Interviewer: What is the target?

Designer: A bacterial DUF1579 domain-containing protein, possibly just one domain of it, paired with a 70-residue minibinder. All structures and effects on binding here come from computational prediction, not from experiment.

Interviewer: The target sequence is: MTTIRDLDRLTGTWTVTGGATGTVTYTWLDGGHFLVQHIDLHQNGQHVTGIEIIGHHRPFGAEQADPDVTSRFYGRDGETLDYVYDIDGDTLTIWGGHRGSPARYRADFDAEGTTLSGEWVWPGGSYRATQTRVR

The starting binder is: MSESIRKLFEKELEELEEALKIFKISEDEVDKAVEELREIAENAEDEEEFKEEYKELAQELFGKAILLKA

Co-folded model of the target and the binder:
Amino acid sequence: MTTIRDLDRLTGTWTVTGGATGTVTYTWLDGGHFLVQHIDLHQNGQHVTGIEIIGHHRPFGAEQADPDVTSRFYGRDGETLDYVYDIDGDTLTIWGGHRGSPARYRADFDAEGTTLSGEWVWPGGSYRATQTRVR
Amino acid sequence: MSESIRKLFEKELEELEEALKIFKISEDEVDKAVEELREIAENAEDEEEFKEEYKELAQELFGKAILLKA
């Protein structure tokens, strides 16, 4: 079972190349329950900026957080998208919306944890991209 | 439409509808996409033509839809 702590390996700043280009940065929100991803990418002719908040959600009044690692992206155009994260060994999987979605990302960390190379796929299409750690 | 194309259409339709709803494509756009995929399936002579036409449809639909992660 993936926990938000398993995603600590994402922290830092990455340059993205390939089918999307730009920069993403992951930082911990104070308290250690959420990663915040800052997104500044060009993809498919669009400049995409926003933030994504990733973690175990605990609704007000709940004693325990949801065991799944989920997120919501908030974009400059006001659009929001939800995702589910999973990590298995050196493989990161992100599903759009829910686990098992046909719209999903899968990528592998290299042995040093300095590159994350993979692909988003969806019905009818895909793109590949590589994230290279700046810091 | 042939049996092989019908099976491919049913599989791709299910996945397409799920993805469009996940990415909040409007109900009207989903309905149009479903009809376009159906027309592609009805008119395709073989699986290769179906897949090629579907790829073009998907590019139109998801060219604006956001896959925001590398």

Where is the site?

Designer: On a set of target strands rich in aromatic residues, including Phe73, Tyr83, Trp120, Trp122 and Tyr127, and on loops bearing His98, Pro102 and Pro123. Each variant is compared with its parent, the best binder so far.

Interviewer: What does Ala19→Val do in the binder's first helix?

Designer: Ala19 has no dependable contacts, since the starting binder cannot be placed with confidence. The variant scores above it and becomes the parent. Val19 rests against target Pro102, Ala103 and Pro123, where its branched side chain probably fills a nonpolar patch that alanine is too small to cover.

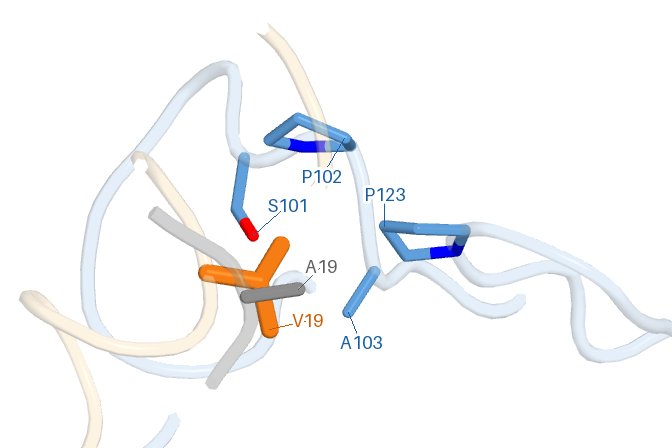
Ala19→Val near target Pro102, Ala103 and Pro123, with the old side chain gray, the new one orange and target residues blue. Throughout, dashed lines are the polar contacts of just the one model drawn; the text counts only contacts that most of the models share.

Interviewer: And Leu68→Pro, in the binder's tail loop?

Designer: Leu68 touches target Gln43, Trp122 and Tyr127, with a backbone hydrogen bond to the last. The predicted effect is negative. Pro68 meets target Phe73 instead, binder Gln59 loses its hydrogen bond to target Asn44, and binder Lys24 nears the similarly charged target Arg72. Proline's rigid ring may force this rearrangement.

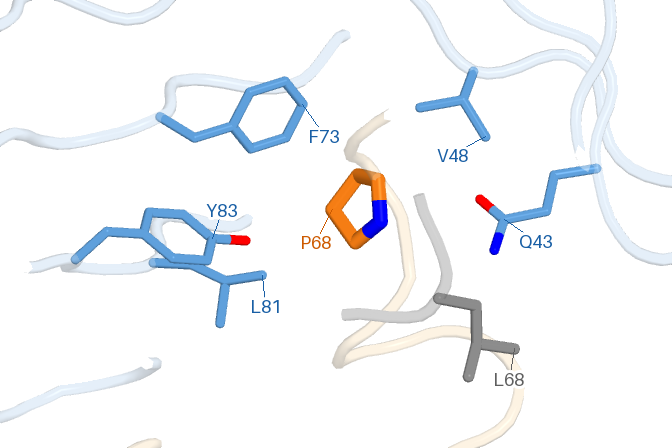
Leu68→Pro with target Gln43, Phe73 and Tyr83, the old binder overlaid on the new pose.

Interviewer: What about Ala58→Ile together with Ile66→Gln?

Designer: Ala58, in the third helix, touches target Gly124. Ile66, in the tail, contacts target Leu81 and hydrogen-bonds through its backbone to target Tyr83. This variant is a far poorer predicted binder, with no reliable placement. Crowding at 58 or lost nonpolar contact at 66 could each be responsible.

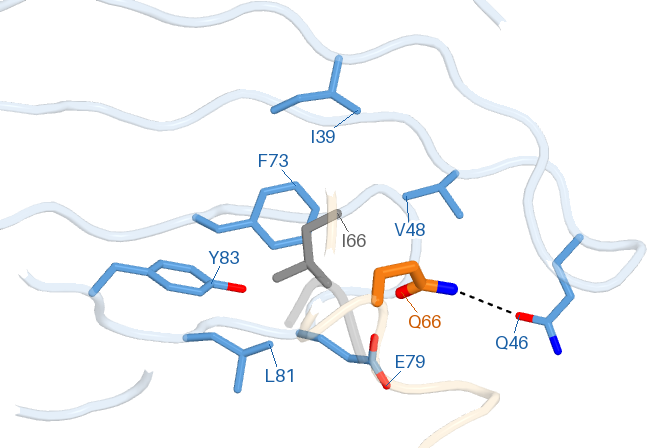
Ile66→Gln with target Phe73, Leu81 and Tyr83.

Interviewer: How does Glu10→Phe fare?

Designer: Glu10, in the first helix, has no consistent contact with the target. The variant is inferior by the score, and its pose becomes uncertain. The contacts don't explain why.

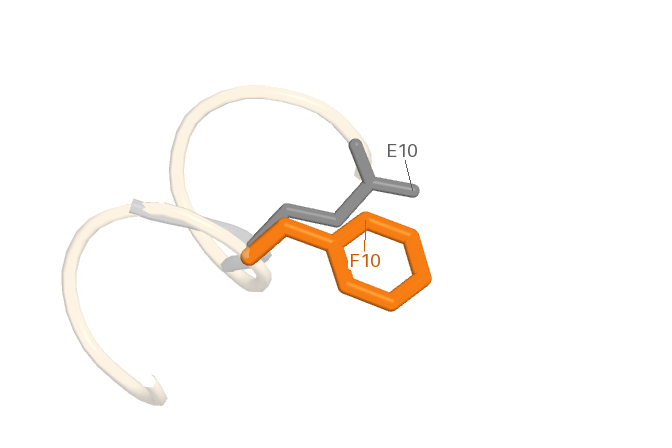
Glu10→Phe overlaid on the earlier pose, with no target residue near enough to draw.

Interviewer: And Ile66→Ala?

Designer: The parent still has Ile66 against target Leu81, its backbone bonded to target Tyr83. Alanine scores below it. Ala66 moves to target Trp120 and Trp122, with backbone hydrogen bonds to Trp120 and Tyr127, while binder Val19 loses target Ala103 and binder Leu68 loses Trp122. Isoleucine may help hold the tail in position.

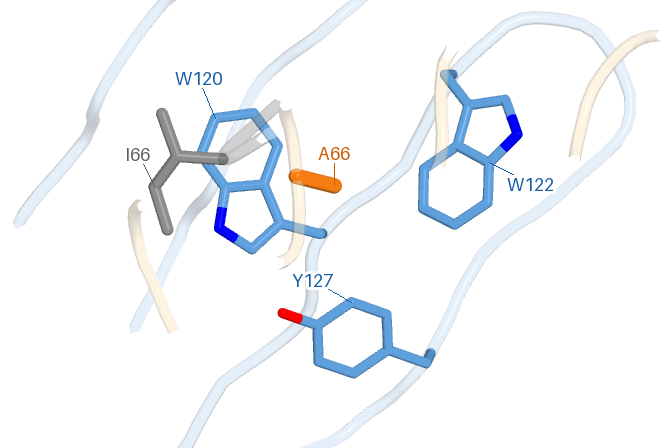
Ile66→Ala with target Trp120, Trp122 and Tyr127, the old binder overlaid on the new pose.

Interviewer: What happens with Ile22→Asn?

Designer: Ile22, in the first helix, leans on target His98. The predicted effect is negative, and no trustworthy pose emerges. Polar asparagine probably cannot replace isoleucine's hydrocarbon contact with that loop.

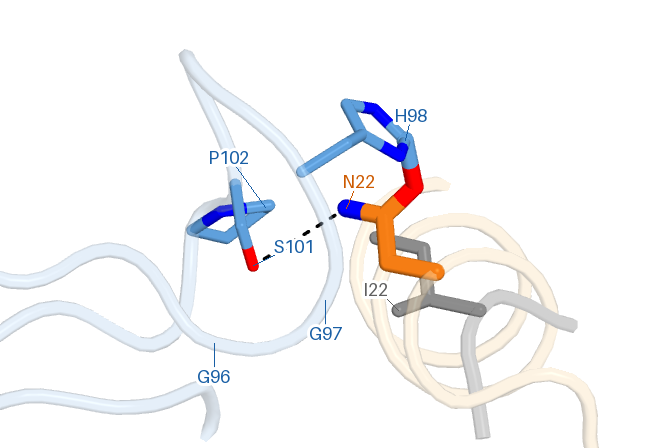
Ile22→Asn near target Gly96, Gly97 and His98.

Interviewer: And Lys69→Ile, in the tail?

Designer: Lys69 only grazes target Leu41, Trp120 and Tyr127. The variant is superior by the score and takes over as parent. Ile69 brushes the same residues and target Gln43, while binder Leu68 shifts from target Trp122 and Tyr127 to Tyr83. These largely nonpolar surroundings plausibly suit an uncharged side chain, though its contacts are light.

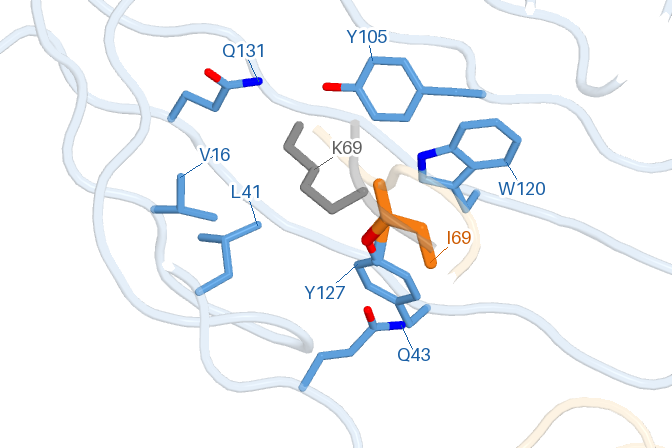
Lys69→Ile among target Leu41, Gln43, Trp120 and Tyr127.

Interviewer: What does Leu68→Pro do in this parent?

Designer: Here Leu68 lies against target Tyr83, with a backbone hydrogen bond to target Trp120. The variant scores far below the parent. Pro68 touches Tyr83 and target Phe73, but that bond is gone, and binder Glu15 leaves target Pro102. Proline restricts the backbone and has no amide hydrogen to donate, either of which might matter here.

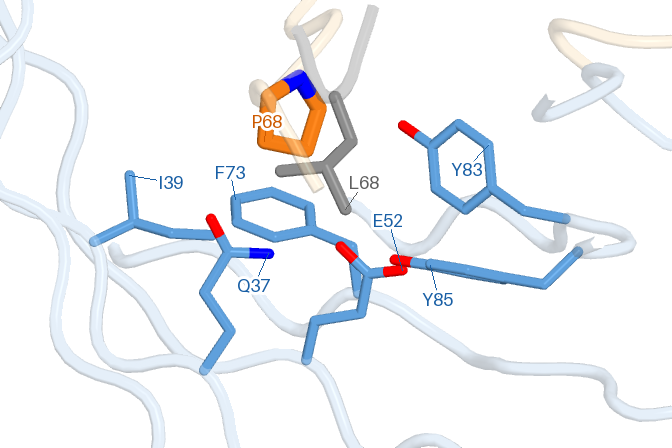
Leu68→Pro near target Ile39, Phe73 and Tyr83.

Interviewer: How about Glu15→Phe?

Designer: Glu15, in the first helix, sits against target Pro102. The predicted effect is strongly negative, leaving the binder without a convincing position. An aromatic ring can stack on proline, but here it may be too bulky.

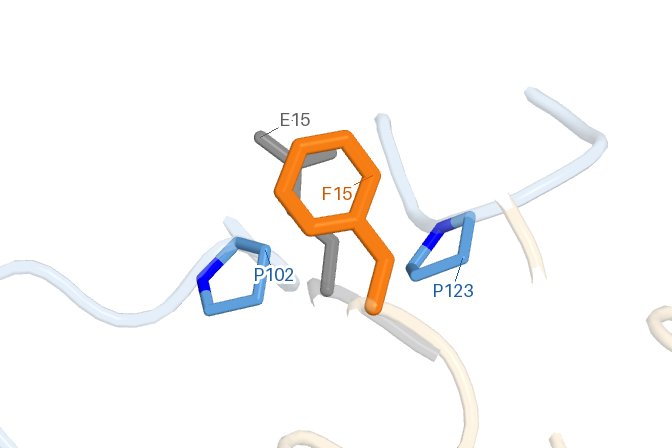
Glu15→Phe beside target Pro102 and Pro123.

Interviewer: And Ile66→Trp?

Designer: In this parent, Ile66 just skims target Gln43. The variant is a poorer predicted binder. Trp66 reaches target Phe73 and Leu81, while binder Leu68 trades target Tyr83 for Trp122. Since both alanine and tryptophan do worse, an intermediate size seems to fit the tail best.

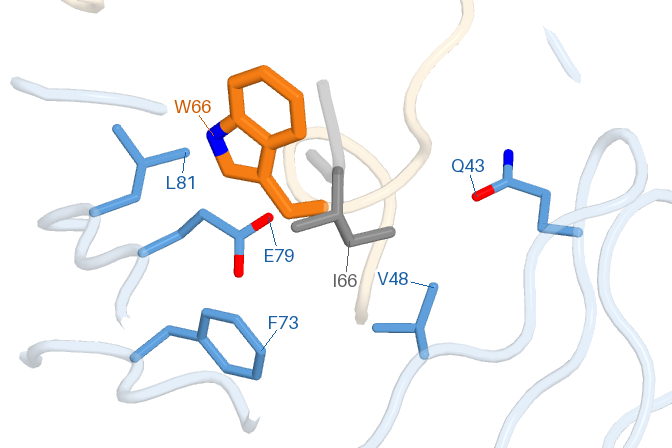
Ile66→Trp with target Gln43, Phe73 and Leu81.

Interviewer: What comes of Ala58→Ser?

Designer: Ala58 touches target Gly124. The predicted effect is positive, and serine is carried forward. Ser58 keeps that contact and hydrogen-bonds to target Trp122 and the backbone of target Pro123, while binder Leu68 moves from target Tyr83 to Trp122. The hydroxyl likely helps by finding polar partners while adding little bulk.

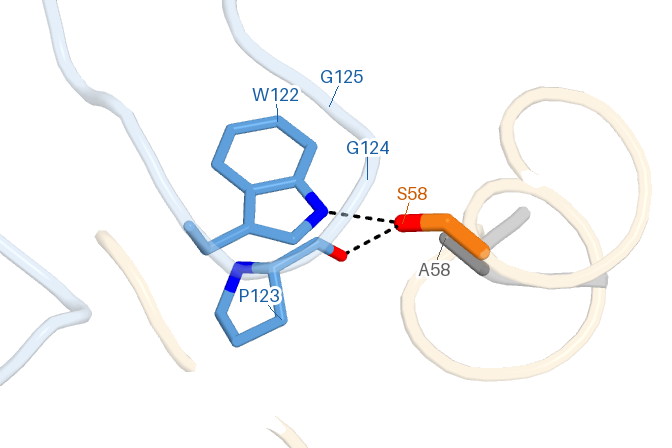
Ala58→Ser beside target Trp122, Pro123 and Gly124.

Interviewer: And Leu67→Ile?

Designer: Leu67, in the tail, makes a backbone hydrogen bond to target Tyr83. The variant scores about level with the parent, so leucine stays. Ile67 has only a glancing contact with Tyr83, suggesting that the bond contributes little.

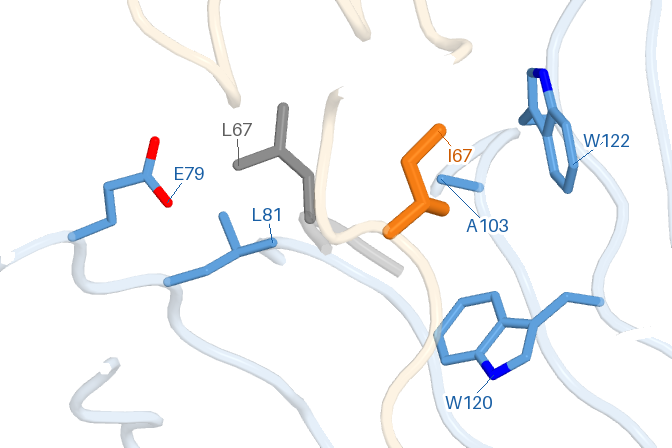
Leu67→Ile with target Leu81, Trp120 and Trp122.

Interviewer: What about Glu15→Asp combined with Leu68→Pro?

Designer: Glu15 touches target Pro102. Leu68 contacts target Trp120 and Trp122, with backbone hydrogen bonds to Trp120 and Tyr127. The predicted effect is roughly neutral, and the parent stays. Asp15 touches Pro102 and target Pro123, and Pro68 moves to target Phe73. Binder Leu67 switches its backbone bond from target Tyr83 to Tyr127, perhaps compensating, while binder Ile69 loses target Ile39. The two mutations' effects cannot be separated.

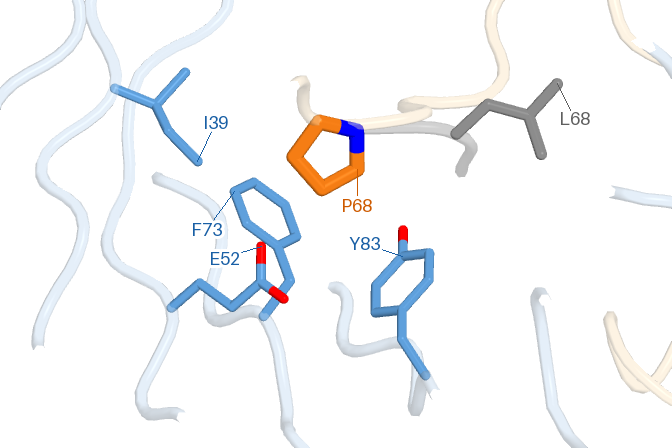
Leu68→Pro with target Ile39, Phe73 and Tyr83, the old binder overlaid on the new pose.

Interviewer: And Glu15→Asp with Ala65→Arg?

Designer: Glu15 again starts against target Pro102, while Ala65, in the tail, has no regular target partner. This variant is a better predicted binder, and both mutations are kept. Asp15 still touches Pro102, Arg65 finds no lasting contact, and binder Leu67 loses its backbone bond to target Tyr83. None of that explains the gain, and neither mutation can be credited alone.

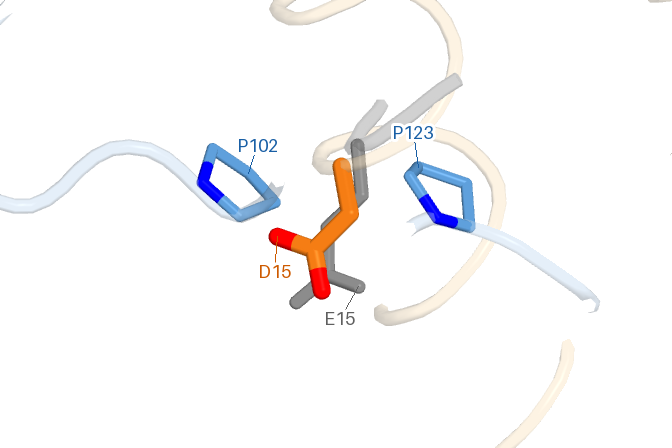
Glu15→Asp beside target Pro102 and Pro123.

Interviewer: What does Val19→Asp do?

Designer: Val19 nestles among target Pro102, Ala103 and Pro123. The variant is far inferior by the score and cannot be placed reliably. Burying a carboxylate against that nonpolar patch would probably cost it its water without offering a partner in return.

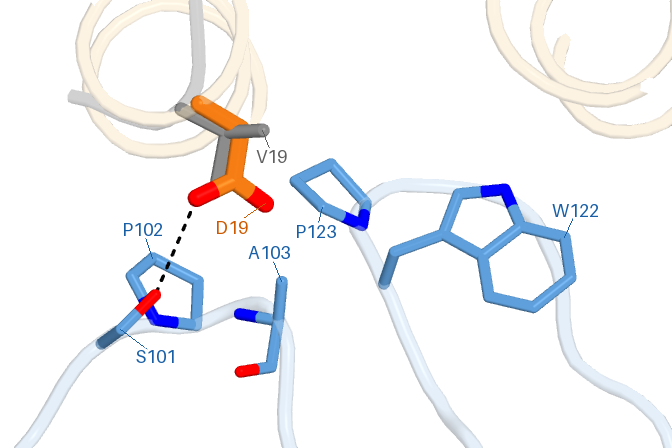
Val19→Asp near target Pro102, Ala103 and Pro123.

Interviewer: And Tyr54→Leu with Leu68→Pro?

Designer: Tyr54, in the third helix, covers target Pro123 and Gly124. Leu68 touches target Trp120, its backbone bonded to target Tyr127. The score is essentially unchanged, and neither mutation is kept. Leu54 retains only Gly124, and Pro68 both touches Trp120 and hydrogen-bonds to it through the backbone. Binder Gly63 and Ala70 lose backbone bonds to target Asn44 and Tyr26, respectively. The cost of proline seems to depend on the surrounding sequence.

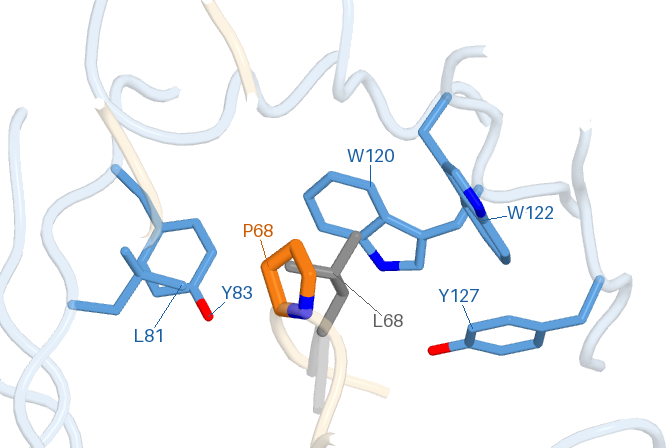
Leu68→Pro with target Trp120, Trp122 and Tyr127.

Interviewer: How does Ala70→Gln fare?

Designer: Ala70 ends the binder, touching target Tyr105 and making backbone hydrogen bonds to target Tyr26 and Gln131. The variant scores about the same, so alanine remains. Gln70 lightly brushes those residues and target Gln37, Trp120 and Tyr127, perhaps exchanging close contacts for a looser spread.

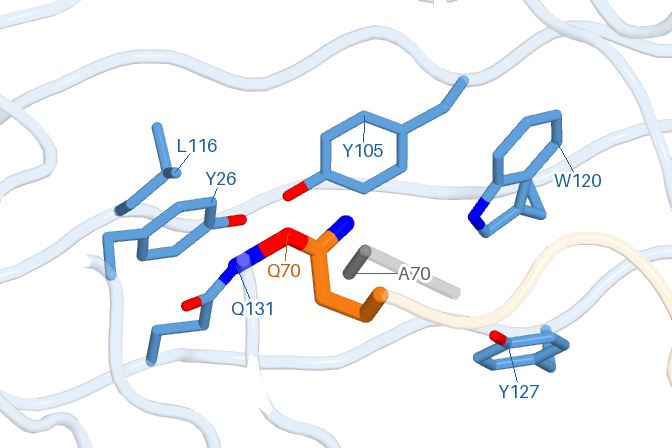
Ala70→Gln among target Tyr26, Tyr105 and Gln131.

Interviewer: Which design is best overall?

Designer: The one carrying Glu15→Asp, Ala19→Val, Ala58→Ser, Ala65→Arg and Lys69→Ile. It scores far above the start, and its interface is predicted with confidence.

Its sequence is: MSESIRKLFEKELEDLEEVLKIFKISEDEVDKAVEELREIAENAEDEEEFKEEYKELSQELFGKRILLIA

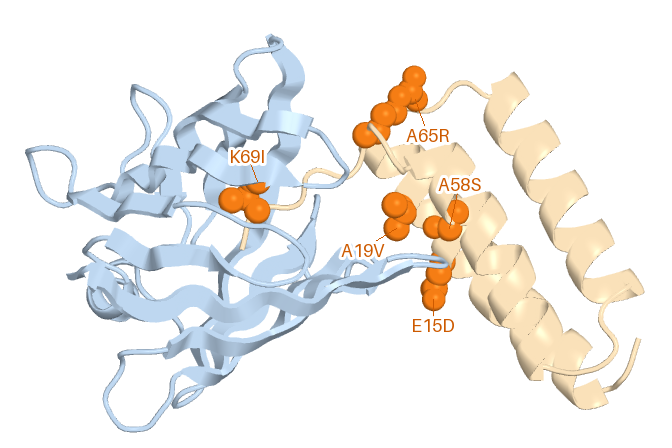
The final complex, with the target pale blue, the binder pale orange and side chains that differ from the start as orange spheres.

Interviewer: So what does this target want from a binder?

Designer: The predictions favor mostly nonpolar cover for its loops. In the binder's first helix, Val19 meets target Pro102, Ala103 and Pro123, and Ile22 meets target Gly96 and His98. Binder Leu16 and Phe23 add contacts with target Pro123 and Leu81, respectively. Acidic residues fit alongside, with binder Asp15 on Pro102 and binder Glu18 hydrogen-bonded to His98.

In the third helix, they favor a small hydroxyl at 58, bonding to target Trp122 and the Pro123 backbone, flanked by binder Tyr54 on Pro123 and binder Phe62 on Trp122.

In the tail, they favor medium-sized hydrophobic side chains: Ile66, Leu68 against target Trp120, and Ile69 against target Ile39 and Phe73. The backbones of binder Gly63, Leu68 and Ala70 supply hydrogen bonds, although some can be lost at little predicted cost.

They argue against an acid at binder position 19, a polar residue at 22, phenylalanine at 10 or 15, and very small or very large residues at 66. Proline at 68 scores lower on its own and only breaks even when paired with another mutation.